Student: The target is a polymerase beta nucleotidyltransferase domain-containing protein from Prevotellaceae, or possibly one domain of it. Its sequence is: MAEFGIEDEYMEELLDILRQLPEIEQAVVYGSRARGDYHRTSDIDLLLYGEKLTDEVVSTLRTKLYYSRIPYLFDLNIFDNLTNPTFINNVKRDGKVLYSR

The starting nanobody, numbered sequentially rather than by an antibody scheme, is: QVQLVESGGGLVQSGDSLRLSCTASGRISRAFDMGWYRQAPGKRRELVADIFLNGVTNYADSVKGRFTISRDNTKDTVYLQMNSLKPEDTAVYYCNALALSDMTNYWGKGTQVTVSS

This is the structural model for those sequences.
């Protein structure tokens, strides 16, 4: 099985989409895909970081992913919007870098 | 390479205050999280407090109300203000930083805090 359970061709498309949005400096996978205990239909949980990253950029990313060939749903969060310490600690424990600009 | 340099430890009396500081140097562009752990002889290392890049803090129950963590957004530096120190606070205090660039934990060498009665 490919990295995070994402087939190489879909990973390449994901990385190409992320590169199109320079405000996204880094994407971190968390949750079951980062731990390796995902189900075949599990969402891909991404935490996004960038000093200029906005909700509008994330909305653009969501649209690009929707029209892509990638057959998975994405749960997208912005690092600076996190407020729940338990969630932050889970990312701290399990998170893995998927993409750095 | 990343290095964490702690300062501020020492020997104090019960009820005193100390301020610890820790600076990340090297190629850590930003720390996702910085914080302090402590380890007393014969005990497991435990979280004392941490602070995330966005300012969210977390404290061990045993230090709430007495310790305050803060960070300098411009220097990758974290501080721990320790008030009303008790003998049970005696431990080696370790700085920790989780580097955003690689999601890898880095540790300082530790600084001794000793609180006598």
């Amino acid at each position: 099985m490919a990295e995070f359970g994402i087939e190489d061709e879909y990973m390449e498309e994901l990385l190409d989409i992320l590169r199109q949005l320079p405000e996204i400096e880094q994407a971190v996978v968390y949750g079951s895909r980062a731990r390796g205990d995902y189900h075949r239909t599990s969402d891909i949980d991404l935490l996004l970081y960038g000093e200029k990253l906005t909700d509008e950029v994330v909305s653009t990313l969501r649209t690009k992913l929707y029209y892509s060939r990638i057959p998975y749903l994405f749960d997208l969060n912005i690092f600076d919007n996190l407020t729940n310490p338990t969630f932050i600690n889970n990312v701290k424990r399990d998170g893995k870098v998927l993409y750095s600009r | 390479q990343v290095q964490l340099v702690e300062s501020g430890g020492g020997l104090v009396q019960s009820g005193d205050s100390l301020r610890l500081s820790c600076t990340a140097s090297g190629r850590i562009s930003r720390a996702f999280d910085m914080g302090w752990y402590r380890q007393a002889p014969g005990k497991r290392r435990e979280l004392v407090a941490d602070i995330f890049l966005n300012g969210v803090t977390n404290y061990a129950d045993s230090v709430k109300g007495r310790f305050t963590i803060s960070r300098d957004n411009t220097k990758d530096t974290v501080y721990l203000q320790m008030n009303s120190l008790k003998p049970e606070d005696t431990a080696v205090y370790y700085c920790n930083a989780l580097a955003l660039s690689d999601m890898t934990n880095y540790w300082g060498k530790g600084t001794q805090v000793t609180v006598s009665s």

How does it sit?

Tutor: All three CDR loops meet a patch of helices and strands. In CDR1, Phe32 lies against the target's Phe79, Ile88, Val91 and Lys92, while Arg30 reaches its Tyr49 and Glu51. The nanobody's Asp33 and Asp50 form salt bridges with that Lys92. CDR2 covers target Ile88, Tyr49 and Leu82, and CDR3 extends over Gln26, Val28 and Gly95. These structures and the binding effects we discuss may be plausible, but they are computed, not measured.

Student: Met103 in CDR3 rests on the target's Val28 and Gly95. Does the M103V variant retain less affinity than the starting design?

Tutor: Yes, it is predicted to retain far less. No reliable binding arrangement emerges. Valine is short and branches near the backbone, so it probably cannot reach the surface methionine covers.

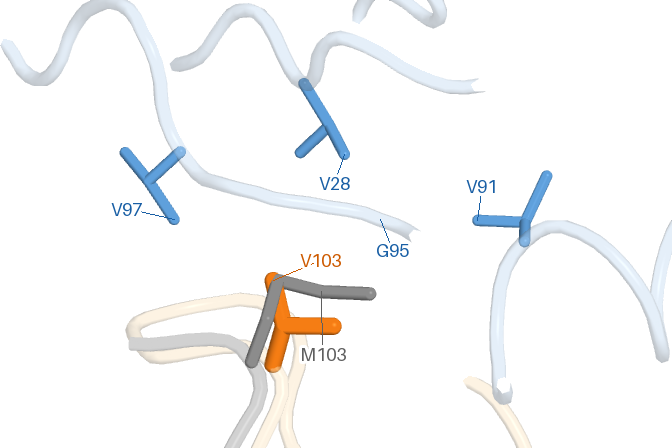
M103V near target Val28, Val91, Gly95 and Val97, with the old side chain gray, the new one orange and target residues blue. Only one of the repeated predictions is pictured each time, with dashes for its possible hydrogen bonds; the text counts only contacts that most of the models share.

Student: Asp33 in CDR1 touches target Lys92 and pairs with its charge. Which way does D33L shift affinity?

Tutor: Downward; predicted affinity drops, and the nanobody's placement becomes uncertain. A bulky, greasy side chain may be a poor neighbor for the lysine's charged tip.

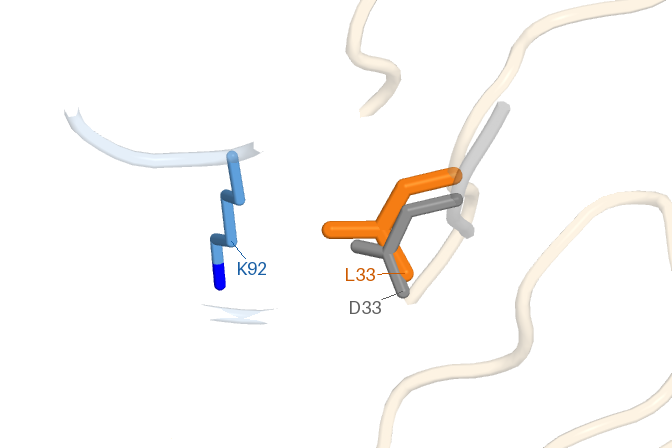
D33L beside target Lys92.

Student: Back to Met103, over target Val28 and Gly95. With M103L, is binding tightened or loosened?

Tutor: Loosened, by the look of the prediction, again with no dependable pose. Leucine keeps the hydrophobic character, so the site seems to favor methionine's long, flexible, unbranched shape.

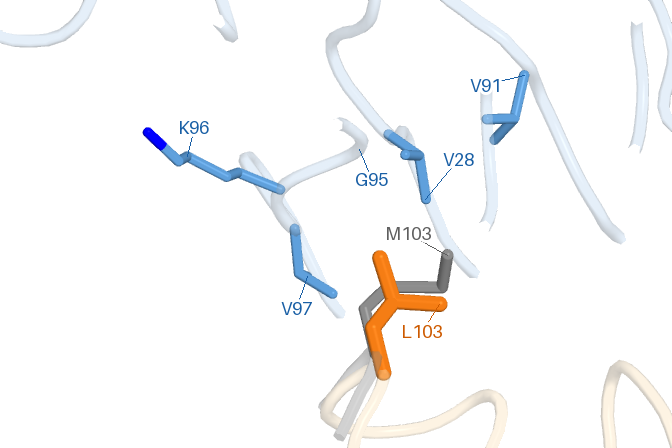
M103L among target Val28, Val91, Gly95, Lys96 and Val97.

Student: Asn54 in CDR2 hydrogen-bonds to the backbone of target Leu82. Does N54K retain less affinity?

Tutor: No, the prediction is about the same. Lysine gives up that bond and leans on target Asp80, while the nanobody's Leu53 loses target Tyr49 and its Leu100 stops resting against Gln26. The new contact may offset those losses. The starting design stays.

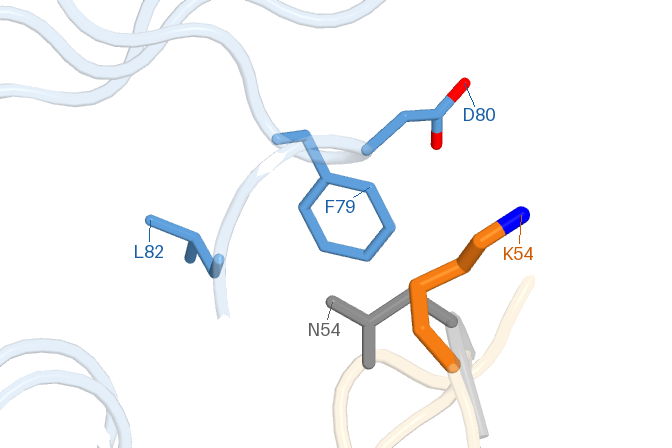
N54K near target Phe79, Asp80 and Leu82.

Student: Leu100 in CDR3 touches target Gln26 and Tyr49, with a backbone hydrogen bond to Gln26. Which direction does affinity take with L100M?

Tutor: Neither; it is likely about unchanged, so leucine stays. Methionine keeps the hydrogen bond and the Tyr49 contact, and trades packing against Gln26 for target Phe79. It looks like an even exchange between similar hydrophobic residues.

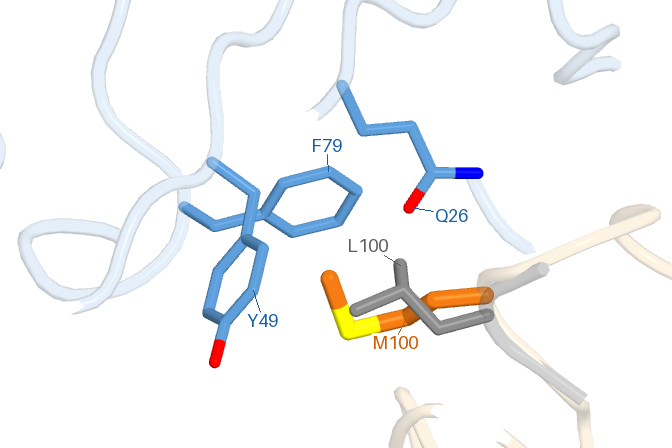
L100M with target Gln26, Tyr49 and Phe79.

Student: Phe52 in CDR2 lies against the target's helical Ile88. Does F52L tighten or loosen binding?

Tutor: It loosens predicted binding greatly, leaving no trustworthy pose. The broad, flat ring probably covers Ile88 in a way the smaller leucine cannot.

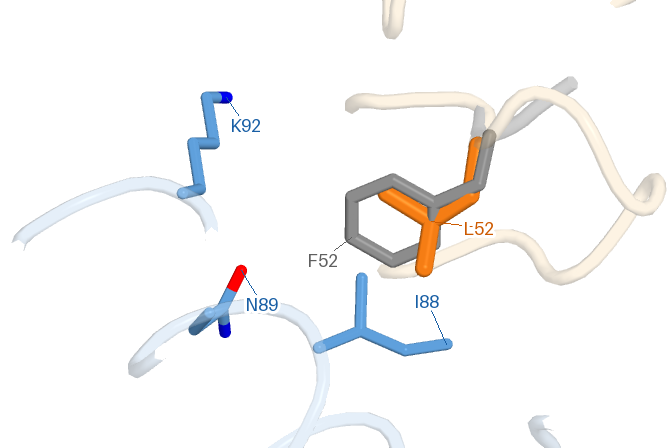
F52L laid onto the earlier design's pose, near target Ile88, Asn89 and Lys92.

Student: Phe32 nestles among target Phe79, Ile88, Val91 and Lys92. Does F32M retain less affinity?

Tutor: No, it is expected to retain about as much. Methionine loses Ile88 but keeps the others, suggesting that a sizeable hydrophobic group can serve without a ring. With no gain, phenylalanine stays.

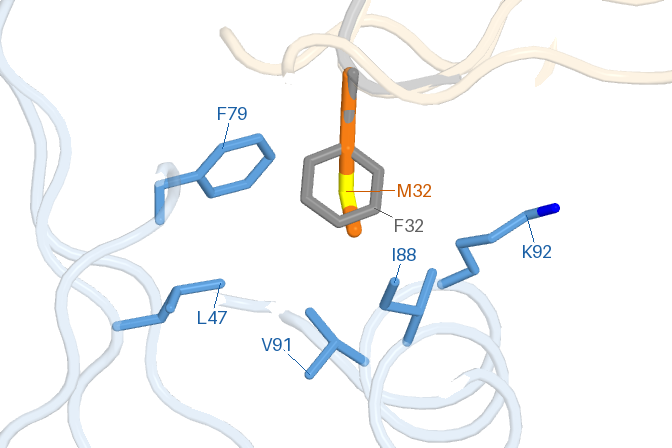
F32M amid target Leu47, Phe79, Ile88, Val91 and Lys92.

Student: Take Leu100 again, against target Gln26 and Tyr49. How does L100Y shift affinity?

Tutor: Sharply downward in the prediction, and the complex has no well-defined arrangement. Since leucine and methionine both fit, tyrosine's rigid, hydroxyl-tipped ring may be too large or too polar.

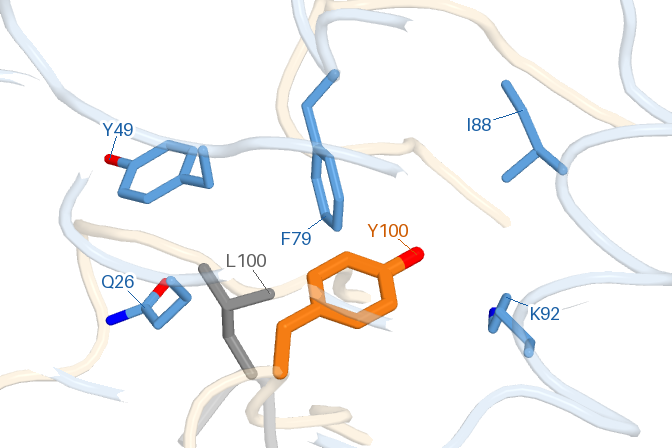
L100Y with target Gln26, Tyr49, Phe79, Ile88 and Lys92.

Student: Asp102 in CDR3 only grazes target Val97. With D102T, is binding tighter or looser?

Tutor: Tighter, as modelled, and this becomes the best design so far. Threonine also just grazes Val97, and the gains appear in CDR2: Asn54 hydrogen-bonds to the backbone of target Phe79, while Val56 and Asn58 meet target Pro85. Removing a charge may help the nanobody settle, but the local contacts don't explain it.

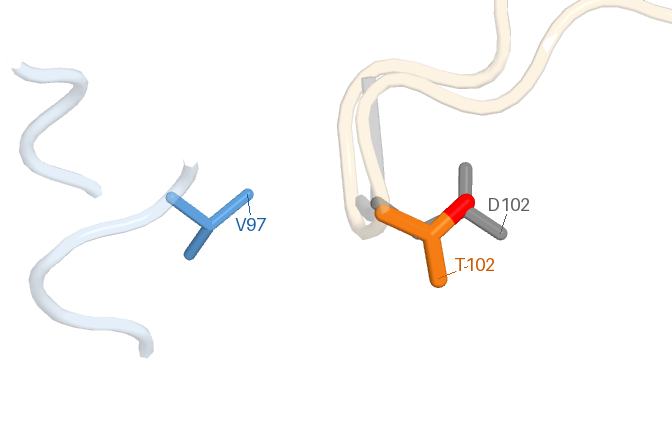
D102T beside target Val97.

Student: With Thr102 carried forward, consider Leu100, which contacts target Gln26 and Tyr49. Does L100Q retain less affinity than the best design so far?

Tutor: Yes, far less is predicted, with no convincing placement. Glutamine is close to methionine in size but polar, so this position probably needs hydrophobic character as well as a suitable shape.

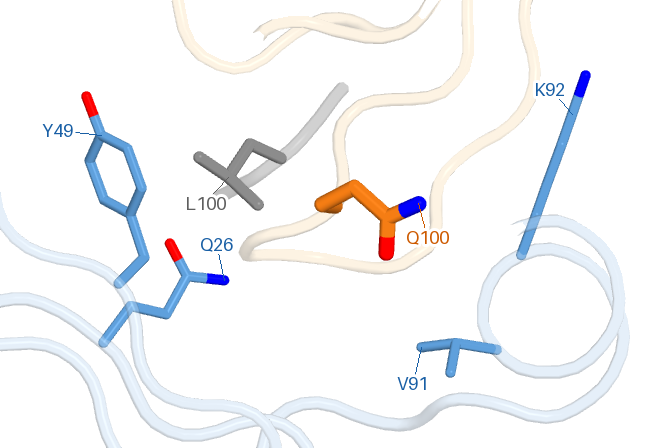
L100Q laid onto the earlier design's pose, near target Gln26, Tyr49, Val91 and Lys92.

Student: Phe52 still rests on target Ile88. Which way does F52Y move affinity?

Tutor: Downward; affinity likely drops. Tyrosine keeps Ile88 and hydrogen-bonds to target Asn89, but the nanobody's Val56 loses target Pro85, and its Met103 loses a contact with Val97. In this design, the new bond may come at the cost of packing elsewhere.

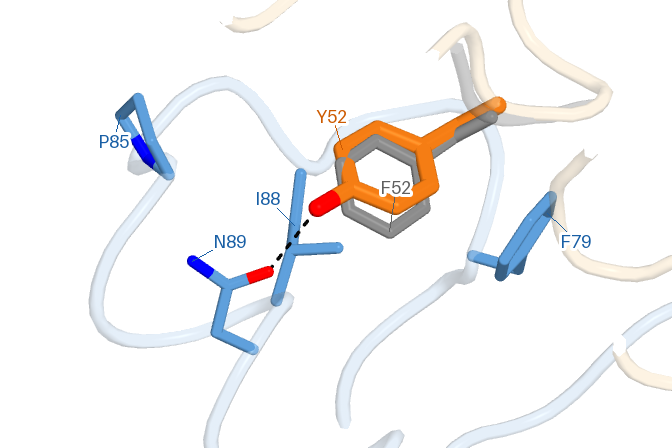
F52Y near target Phe79, Pro85, Ile88 and Asn89.

Student: Thr102 only brushes target Val97. Is binding tightened or loosened by T102Y?

Tutor: Greatly loosened, according to the prediction, and the pose is unresolved. So marginal a contact doesn't explain that, though a large ring might crowd the interface or disturb CDR3.

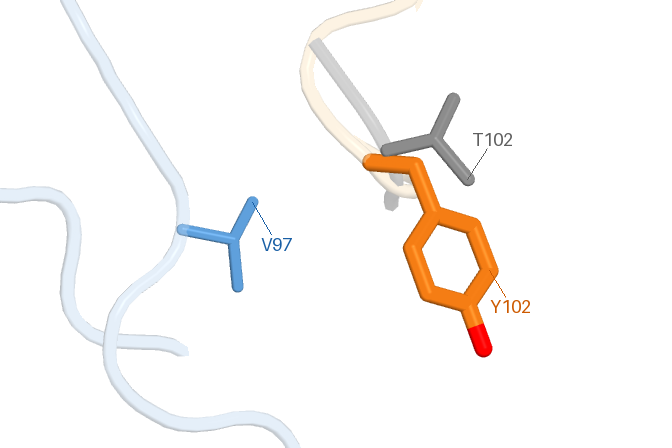
T102Y beside target Val97.

Student: Return to Phe32, surrounded by target Phe79, Ile88, Val91 and Lys92. Does F32Q retain less affinity?

Tutor: Yes, much less is expected, and no credible arrangement is found. Methionine is tolerated here, so the likely problem is burying a polar amide in a mostly hydrophobic patch.

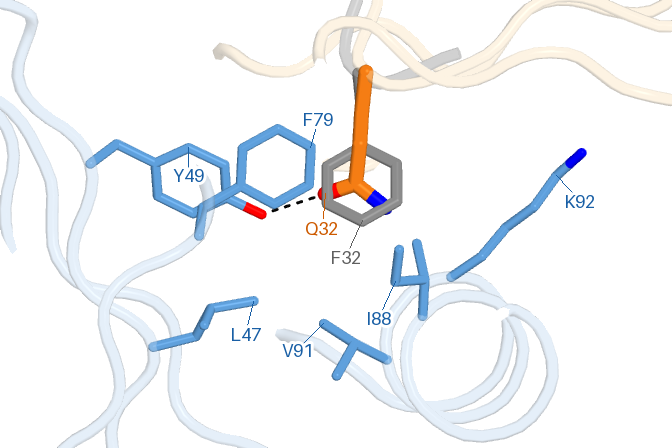
F32Q amid target Leu47, Tyr49, Phe79, Ile88, Val91 and Lys92.

Student: Asp33 still has its salt bridge with target Lys92. Predict the direction for D33S.

Tutor: Upward; predicted affinity rises greatly, making this the best design so far. Serine makes only glancing contact with Lys92, while neighboring Phe32 now reaches target Leu47. The salt bridge therefore seems dispensable, perhaps because the nanobody's Asp50 can already balance the lysine. A small polar residue may let Phe32 sit deeper, which bulky leucine would not.

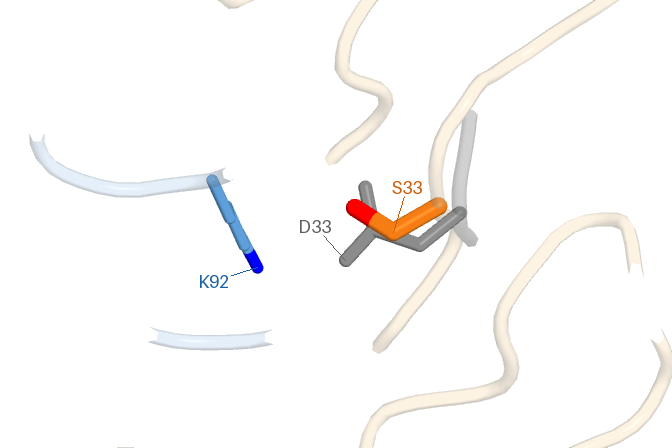
D33S beside target Lys92.

Student: Now the design carries Ser33 and Thr102, and Leu53 in CDR2 lies on target Tyr49 and Phe79. Does L53W tighten or loosen binding?

Tutor: It loosens it greatly in the model. Tryptophan leaves Tyr49 and contacts target Phe79, Leu82 and Ile88. The nanobody's Arg30 swaps salt bridges with target Glu25 and Glu51 for one with Asp80, and its Phe32 loses Leu47. Its Phe52 gains target Lys92 and its Asn58 bonds to Asn89, but the large ring seems to push the interface into a poorer fit.

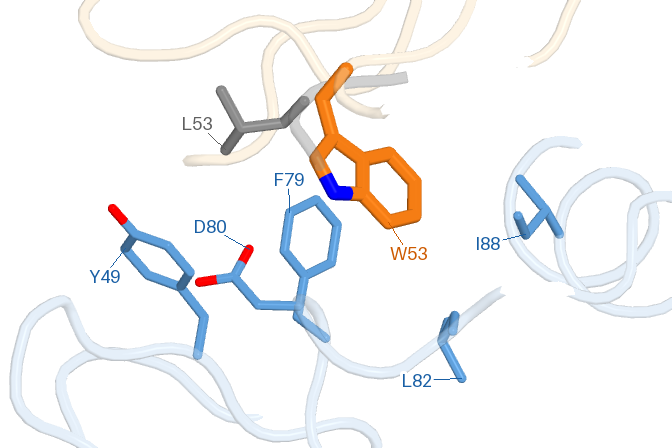
L53W with target Tyr49, Phe79, Asp80, Leu82 and Ile88.

Student: In this design, Phe52 touches both Pro85 and Ile88 of the target. Does F52Y retain less affinity here?

Tutor: No, it is predicted to hold more, and becomes the best design so far. Tyrosine keeps both contacts, with no new bond to explain the gain. The same change is unfavorable with Asp33 and favorable with Ser33, so serine may allow a seating that accommodates the hydroxyl.

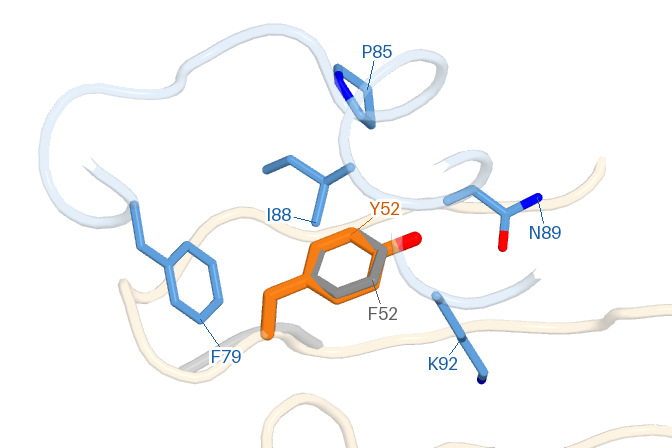
F52Y near target Phe79, Pro85, Ile88, Asn89 and Lys92.

Student: With Tyr52 kept, Leu53 still covers target Tyr49 and Phe79. Which way does L53G shift affinity?

Tutor: Neither way; it is likely about unchanged, and leucine stays. Glycine hardly reaches Phe79, while the nanobody's Asn54 picks up target Asp80. Position 53 seems to tolerate losing its side chain much better than gaining a large one.

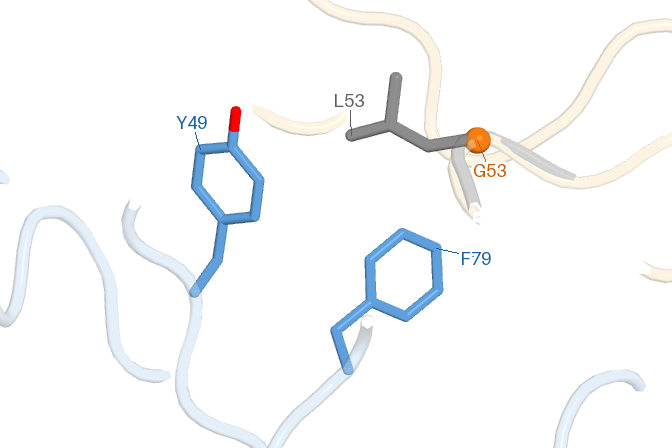
L53G near target Tyr49 and Phe79.

Student: Which design is best overall?

Tutor: The one combining D33S, F52Y and D102T. It is predicted to bind far better than the start, with a confidently modelled interface. Its sequence is: QVQLVESGGGLVQSGDSLRLSCTASGRISRAFSMGWYRQAPGKRRELVADIYLNGVTNYADSVKGRFTISRDNTKDTVYLQMNSLKPEDTAVYYCNALALSTMTNYWGKGTQVTVSS

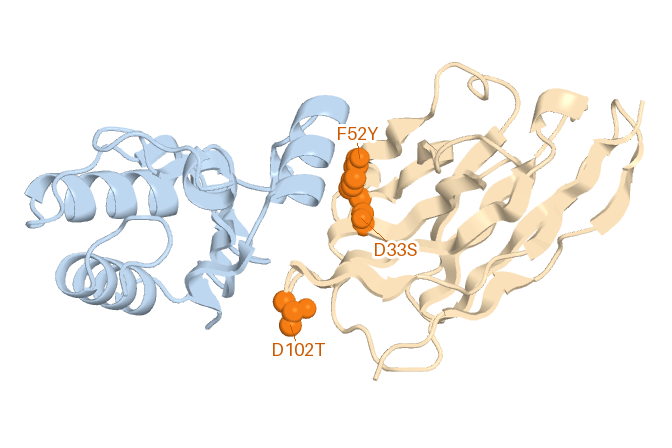
The final complex, with the target pale blue, the nanobody pale orange and side chains that differ from the start as orange spheres.

Student: What does this target want from a binder?

Tutor: The predictions favor hydrophobic side chains of the right shape. Phenylalanine at nanobody position 32 covers target Leu47, Phe79, Ile88 and Val91, and methionine can substitute. Position 52 wants a ring against target Pro85 and Ile88, with tyrosine preferred once Ser33 is present. Position 100 takes leucine or methionine beside target Tyr49, and position 103 favors methionine over target Val28 and Gly95 to Val97.

Around target Lys92, they favor a small polar residue at 33. In the final model, the nanobody's Ser33, Tyr37 and Asn96 hydrogen-bond to that lysine while Asp50 supplies the opposite charge, though only position 33 is varied among these. At 102 they favor small, neutral threonine, and positions 53 and 54 allow some latitude.

They disfavor glutamine at 32 or 100, leucine at 33 or 52, shorter branched residues at 103, and large rings at 53, 100 or 102.